Researcher: A helical proline sits in the middle of this site on PurS, a subunit of bacterial phosphoribosylformylglycinamidine synthase.

The target sequence is: MWDVLVEVRLHPGIADPQGSTIERSLPTLGFEVVSNVRVGKAMRFSVEAPDEVAARATVEALSARVLANPVLEETIVTLAAAEPAPA

The starting minibinder, 93 residues long, is: SNDEEEEQLQKDLAILNFWLSDFVGQVKFVLDFAEGDPPEDVDYDEVMDSFEAVYKMFLLVRKKFGDTEKKRKLIDEFERKILDIVEEFRRNQ

How do they meet?

Modeller: The binder's first two helices lie across that proline, the target's P17, and the target loop from A68 to L72. Every structure and every effect on binding discussed here is computed, not measured. Each round makes swaps in the template, the best binder so far.

Researcher: What does V61T, in the second helix, do?

Modeller: It is predicted to improve binding. Valine rests against the target's L72, whereas threonine hydrogen-bonds to the target's N69. The two are similar in shape, so the hydroxyl probably finds a polar partner without needing extra room. T61 enters the template.

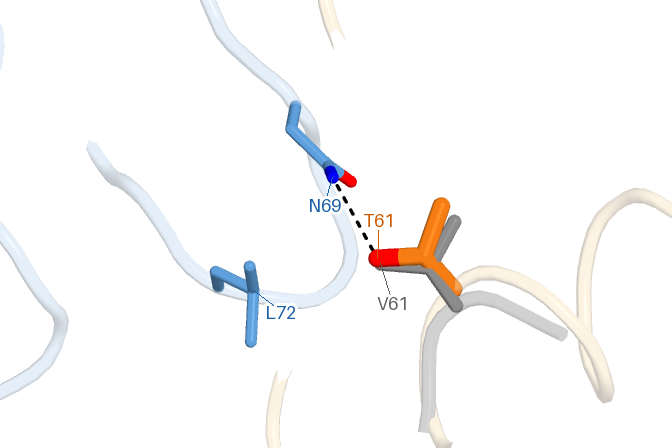
V61T beside target N69 and L72, with the old side chain gray, the new one orange and target residues blue. Here and below, any dashes link polar atoms that lie close in one sampled model; the text goes by what most predictions agree on, which may be fewer bonds.

Researcher: And F29I, in the first helix?

Modeller: That variant is predicted to bind worse. Phenylalanine spans Q18, T21 and I22 on the target helix, while isoleucine reaches only Q18. The shorter, branched side chain seems unable to cover the same surface.

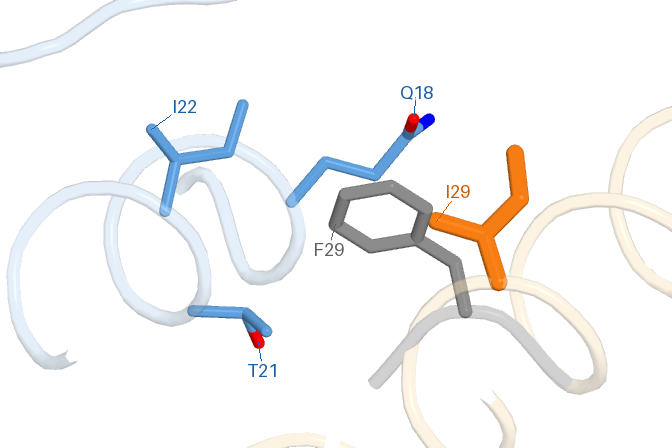
F29I with target Q18, T21 and I22.

Researcher: What about F29Q+F65M, one swap in each helix?

Modeller: The pair is predicted to be deleterious. Glutamine, like isoleucine, keeps the target's Q18 but loses T21 and I22. Methionine preserves the contacts of binder F65 with target P70 and V71. That suggests position 29 is the problem, though F65M may contribute.

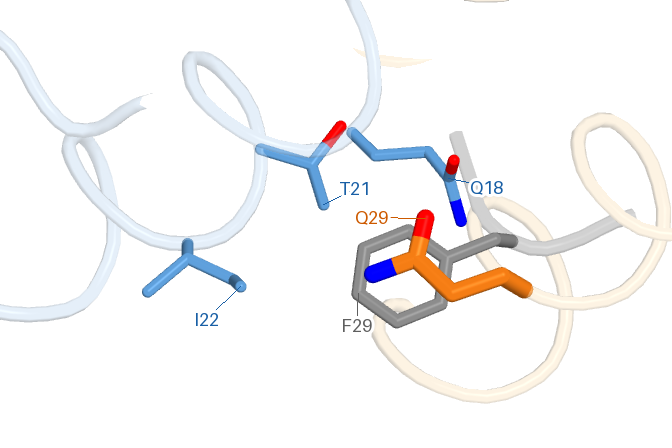
F29Q with target Q18, T21 and I22.

Researcher: How does V27A+F65Y fare?

Modeller: It is expected to be a much weaker binder. In the template, V27 in the first helix has no lasting target contact, and F65 lies against target P70 and V71. The variant cannot be placed reliably on the target, so contacts do not explain the loss or single out either swap.

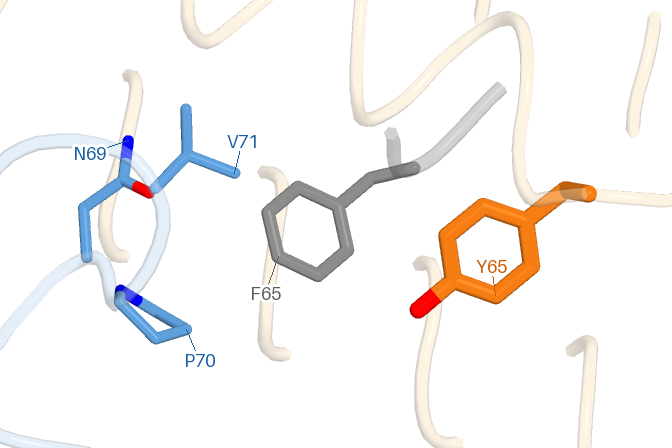
F65Y, with the variant laid onto the earlier design's pose, near target N69, P70 and V71.

Researcher: What happens with V30M+V54Y?

Modeller: It is predicted to impair binding severely. These valines meet the target's P17 from different helices, and V30 also touches target Q18. Tyrosine still reaches P17, but methionine has no stable partner. Binder F29 loses target Q18 and T21, although binder L60 gains target L72. The added bulk may push the first helix away.

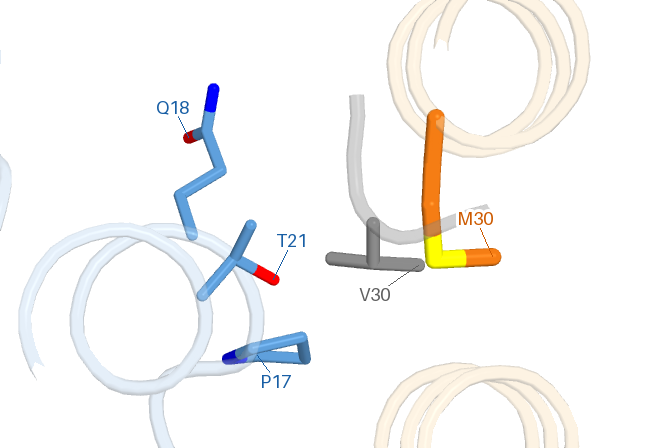
V30M near target P17, Q18 and T21.

Researcher: Does F23M, in the first helix, matter?

Modeller: It is predicted to be neutral. Phenylalanine sits against the target's L72, while methionine only grazes L72 and N69. Meanwhile, binder M57 gains target L10 and binder L60 gains target L72, which may compensate. The template keeps F23.

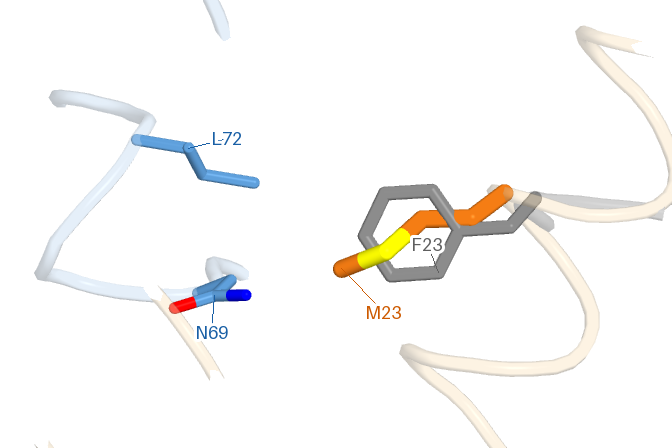
F23M beside target N69 and L72.

Researcher: Back at position 61, what about T61F?

Modeller: That swap is predicted to be highly damaging. The ring touches the target's N69 but cannot form threonine's hydrogen bond, and binder M57 loses target I14. Taken with valine, this suggests a tight space that suits a small side chain, preferably with a hydroxyl.

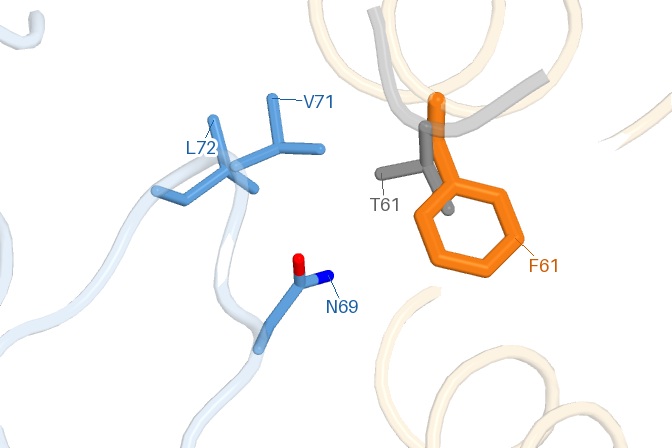
T61F among target N69, V71 and L72.

Researcher: And V30W+V54R?

Modeller: The variant is predicted to bind far worse. No dependable arrangement emerges, so its contacts are unknown. Both valines adjoin the target's P17, and a bulky indole plus a long, charged arginine plausibly fit poorly around that small nonpolar ring. Their effects cannot be separated.

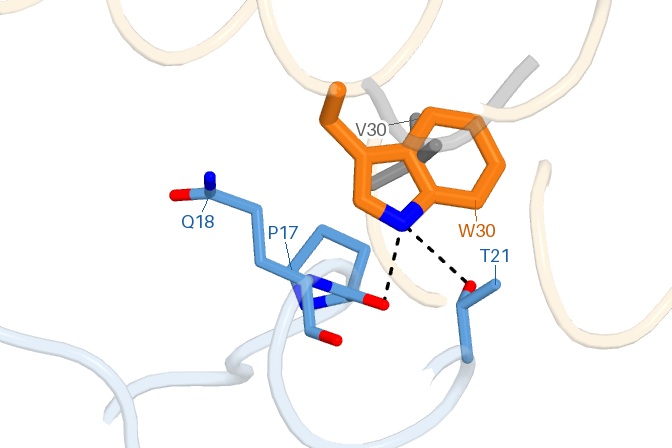
V30W near target P17, Q18 and T21.

Researcher: What does Q8I do, early in the first helix?

Modeller: It is predicted to be tolerated. Glutamine only brushes the target's R65, and isoleucine makes no persistent contact. Binder D12 gains a salt bridge to R65 and binder F33 meets target I22, without a net benefit. Position 8 appears peripheral, and the template stands.

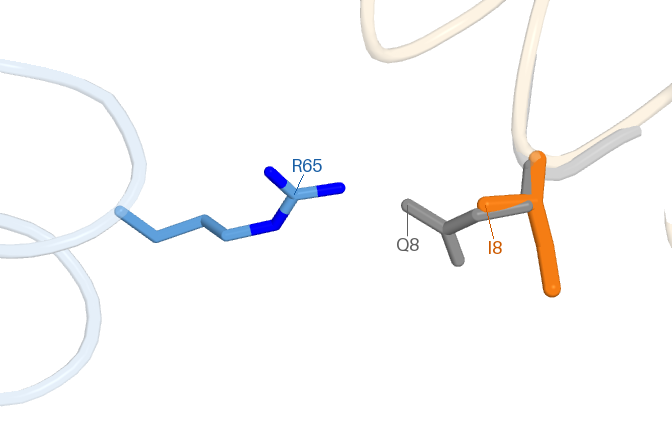
Q8I beside target R65.

Researcher: How about W19E+E46Q, in the first and second helices?

Modeller: Together they are predicted to be strongly deleterious. In the template, W19 hydrogen-bonds to the backbone of target V66 and lies against A68, N69 and P70, while E46 forms a salt bridge with target R24. The variant's placement is uncertain. Chemically, it gives up both the indole and the charge at position 46, and either could matter.

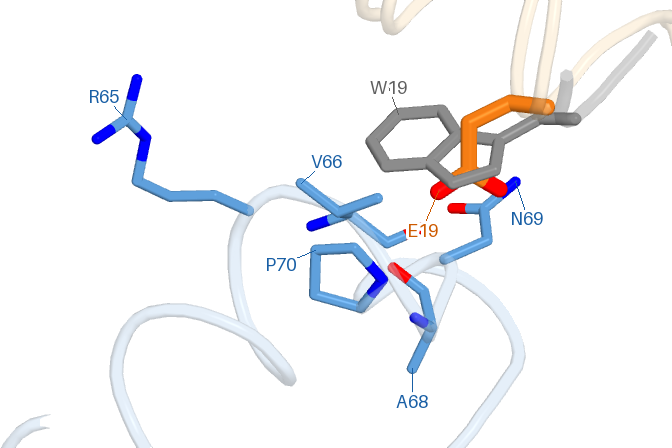
W19E with target R65, V66, A68, N69 and P70.

Researcher: What about V30I alone?

Modeller: This one is predicted to be neutral. Valine contacts the target's P17 and Q18, while isoleucine lightly touches P17 and T21. There seems to be room for one more carbon but no reward for it, so V30 stays.

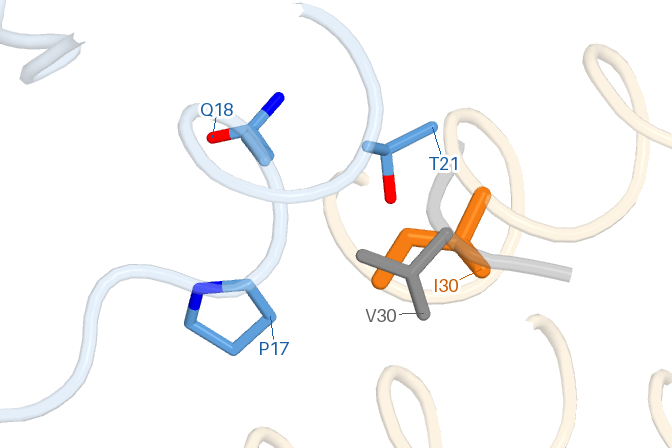
V30I near target P17, Q18 and T21.

Researcher: And W19N+A53F?

Modeller: That is expected to be a far weaker binder. It has no trustworthy modelled position, so any explanation rests on the template. Asparagine is probably too small to replace tryptophan along the target loop, and phenylalanine may crowd target P17, which A53 meets from the binder's second helix. Neither swap is isolated.

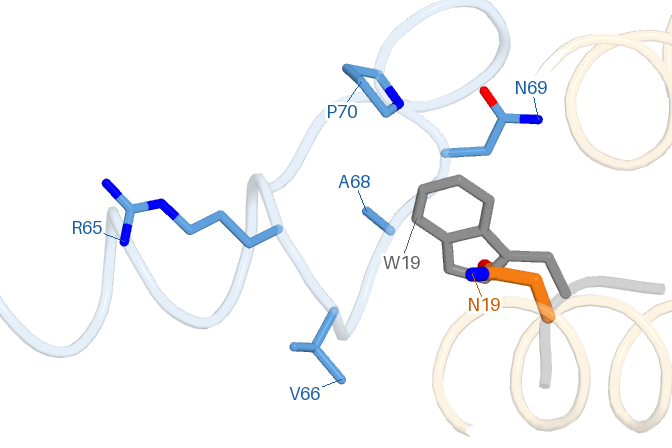
W19N with target R65, V66, A68, N69 and P70.

Researcher: What comes of E46D+F65Y, both in the second helix?

Modeller: The combination is predicted to impair binding greatly, again without a reliable complex to inspect. Aspartate keeps the charge facing target R24 but shortens its reach. Tyrosine adds a hydroxyl near the nonpolar target residues P70 and V71. F65Y is common to this round and V27A+F65Y, which makes it a suspect.

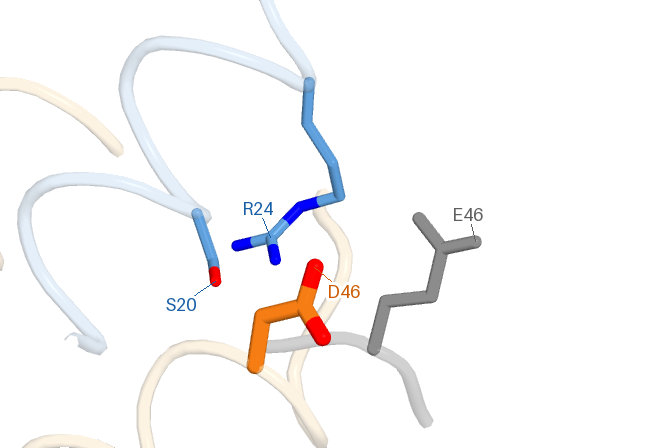
E46D, with the variant laid onto the earlier design's pose, near target S20 and R24.

Researcher: How does D22Q, in the first helix, compare?

Modeller: It is predicted to bind about as well as the template. Aspartate sits near the target's E73, another negative charge. Glutamine removes that pairing and hydrogen-bonds to target K41. This looks favorable, so the contacts do not explain the lack of gain. D22 remains.

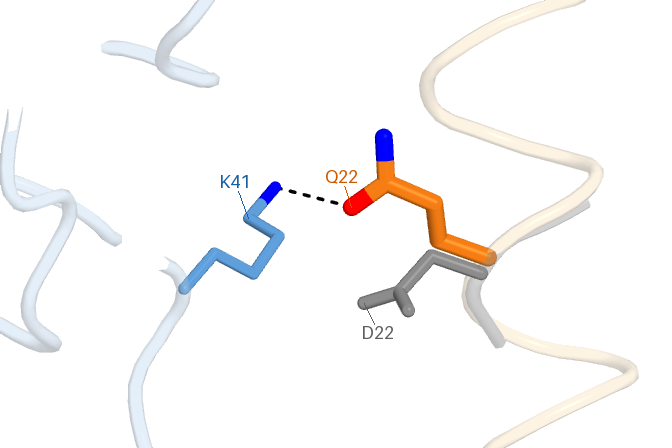
D22Q beside target K41.

Researcher: And Q8Y+E46D?

Modeller: The pair is predicted to be tolerated, and the template is unchanged. Tyrosine makes fuller contact with target R65 than glutamine does. Aspartate still touches target R24 but loses the salt bridge. Binder D12 gains a salt bridge to R65, and binder S50 a hydrogen bond to target T21. This points further toward F65Y as the trouble in E46D+F65Y, although these gains could mask a cost of E46D.

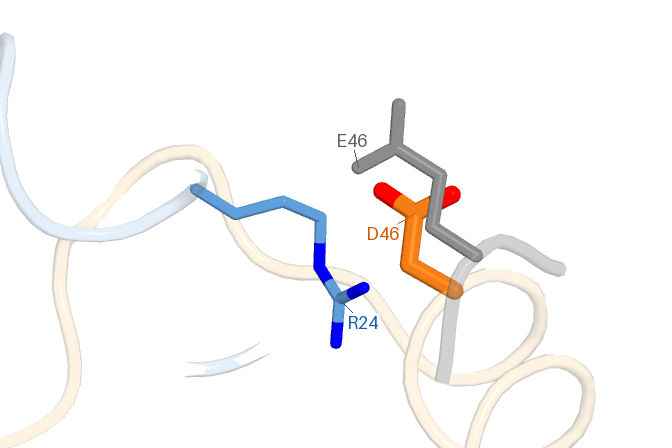
E46D beside target R24.

Researcher: What about F33M+D37L, in the first helix and the loop after it?

Modeller: That pair is predicted to be advantageous. Neither old residue holds a consistent target contact in the template. Methionine now meets target T21, and leucine lies against target S25 and T28. Binder D41 also hydrogen-bonds to T28, while binder V30 loses target P17 and binder E46 loses its salt bridge. The new nonpolar side chains probably extend coverage along the target helix, though neither can be credited alone. Both join the template.

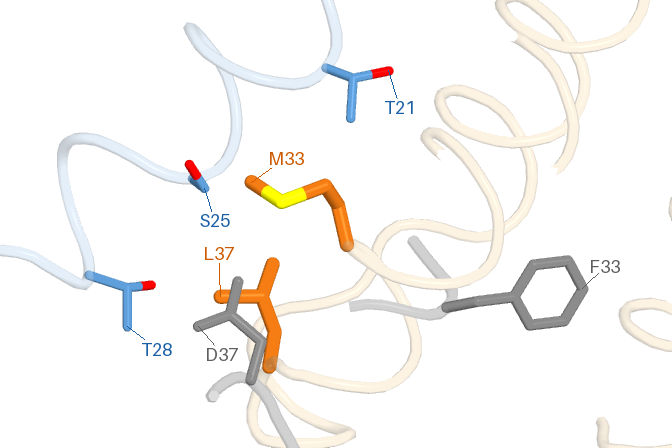
F33M+D37L, with the old binder laid onto the new pose, beside target T21, S25 and T28.

Researcher: What does F29L+L60Y do to that template?

Modeller: It is predicted to be very damaging. Leucine at 29 keeps only target Q18, as isoleucine and glutamine do. In the second helix, L60 touches target V71 and L72, but tyrosine retains just L72. Binder L37 and D41 lose their hold on the target helix, although the salt bridge from binder E46 returns. Both swaps may contribute.

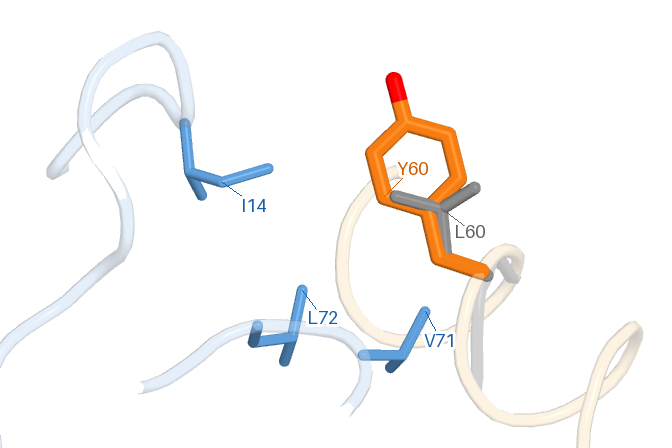
L60Y near target I14, V71 and L72.

Researcher: And F18Q+F23Y, both in the first helix?

Modeller: This variant is predicted to bind much worse. Binder position 18 only skims target V66 with either side chain. Tyrosine keeps target L72 and adds a hydrogen bond to N69. Binder D41 settles against target T28 and binder E46 regains its salt bridge, while binder M57 loses target I14. That loss also accompanies T61F and may signal crowding near N69, but the contacts do not readily explain so large a drop.

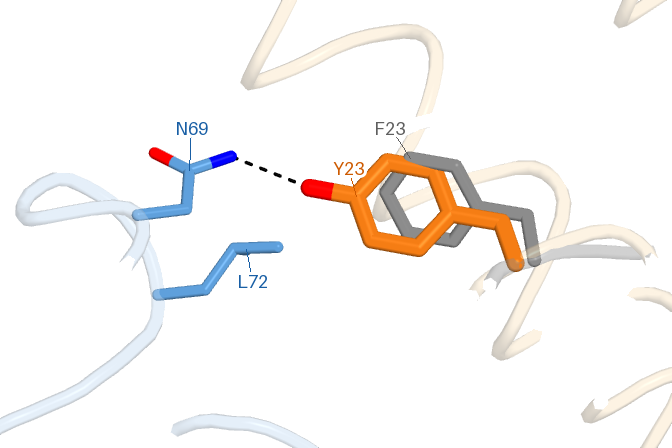
F23Y beside target N69 and L72.

Researcher: Which design comes out best overall?

Modeller: The one carrying V61T+F33M+D37L. It is predicted to bind far better than the start, and its interface is modelled with confidence.

Its sequence is: SNDEEEEQLQKDLAILNFWLSDFVGQVKFVLDMAEGLPPEDVDYDEVMDSFEAVYKMFLLTRKKFGDTEKKRKLIDEFERKILDIVEEFRRNQ

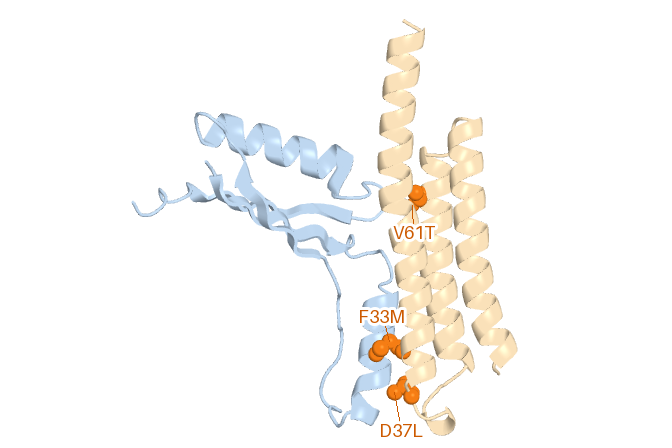
The whole final complex, with the target pale blue, the binder pale orange and side chains that differ from the start as orange spheres.

Researcher: So what does this target want from a binder?

Modeller: The predictions favor a mostly nonpolar face with well-placed hydrogen bonds. Against the target loop, that means a small hydroxyl-bearing residue at binder position 61 to meet target N69, surrounded by binder W19, F23, M57, L60 and F65. Methionine is tolerated at 23, and the case for W19 and F65 rests on their contacts and on paired swaps.

Along the target helix, they favor a broad aromatic ring at binder position 29, with methionine and leucine together at 33 and 37. Around target P17, they favor compact side chains at binder positions 30, 53 and 54. Binder positions 8 and 22 appear permissive, and the salt bridge from 46 seems dispensable.

They argue against a large ring at 61 or giving up the ring at 29. Less certainly, because those swaps come in pairs, they also disfavor replacing W19, adding much bulk around the target's proline, and putting tyrosine at binder positions 23, 60 or 65.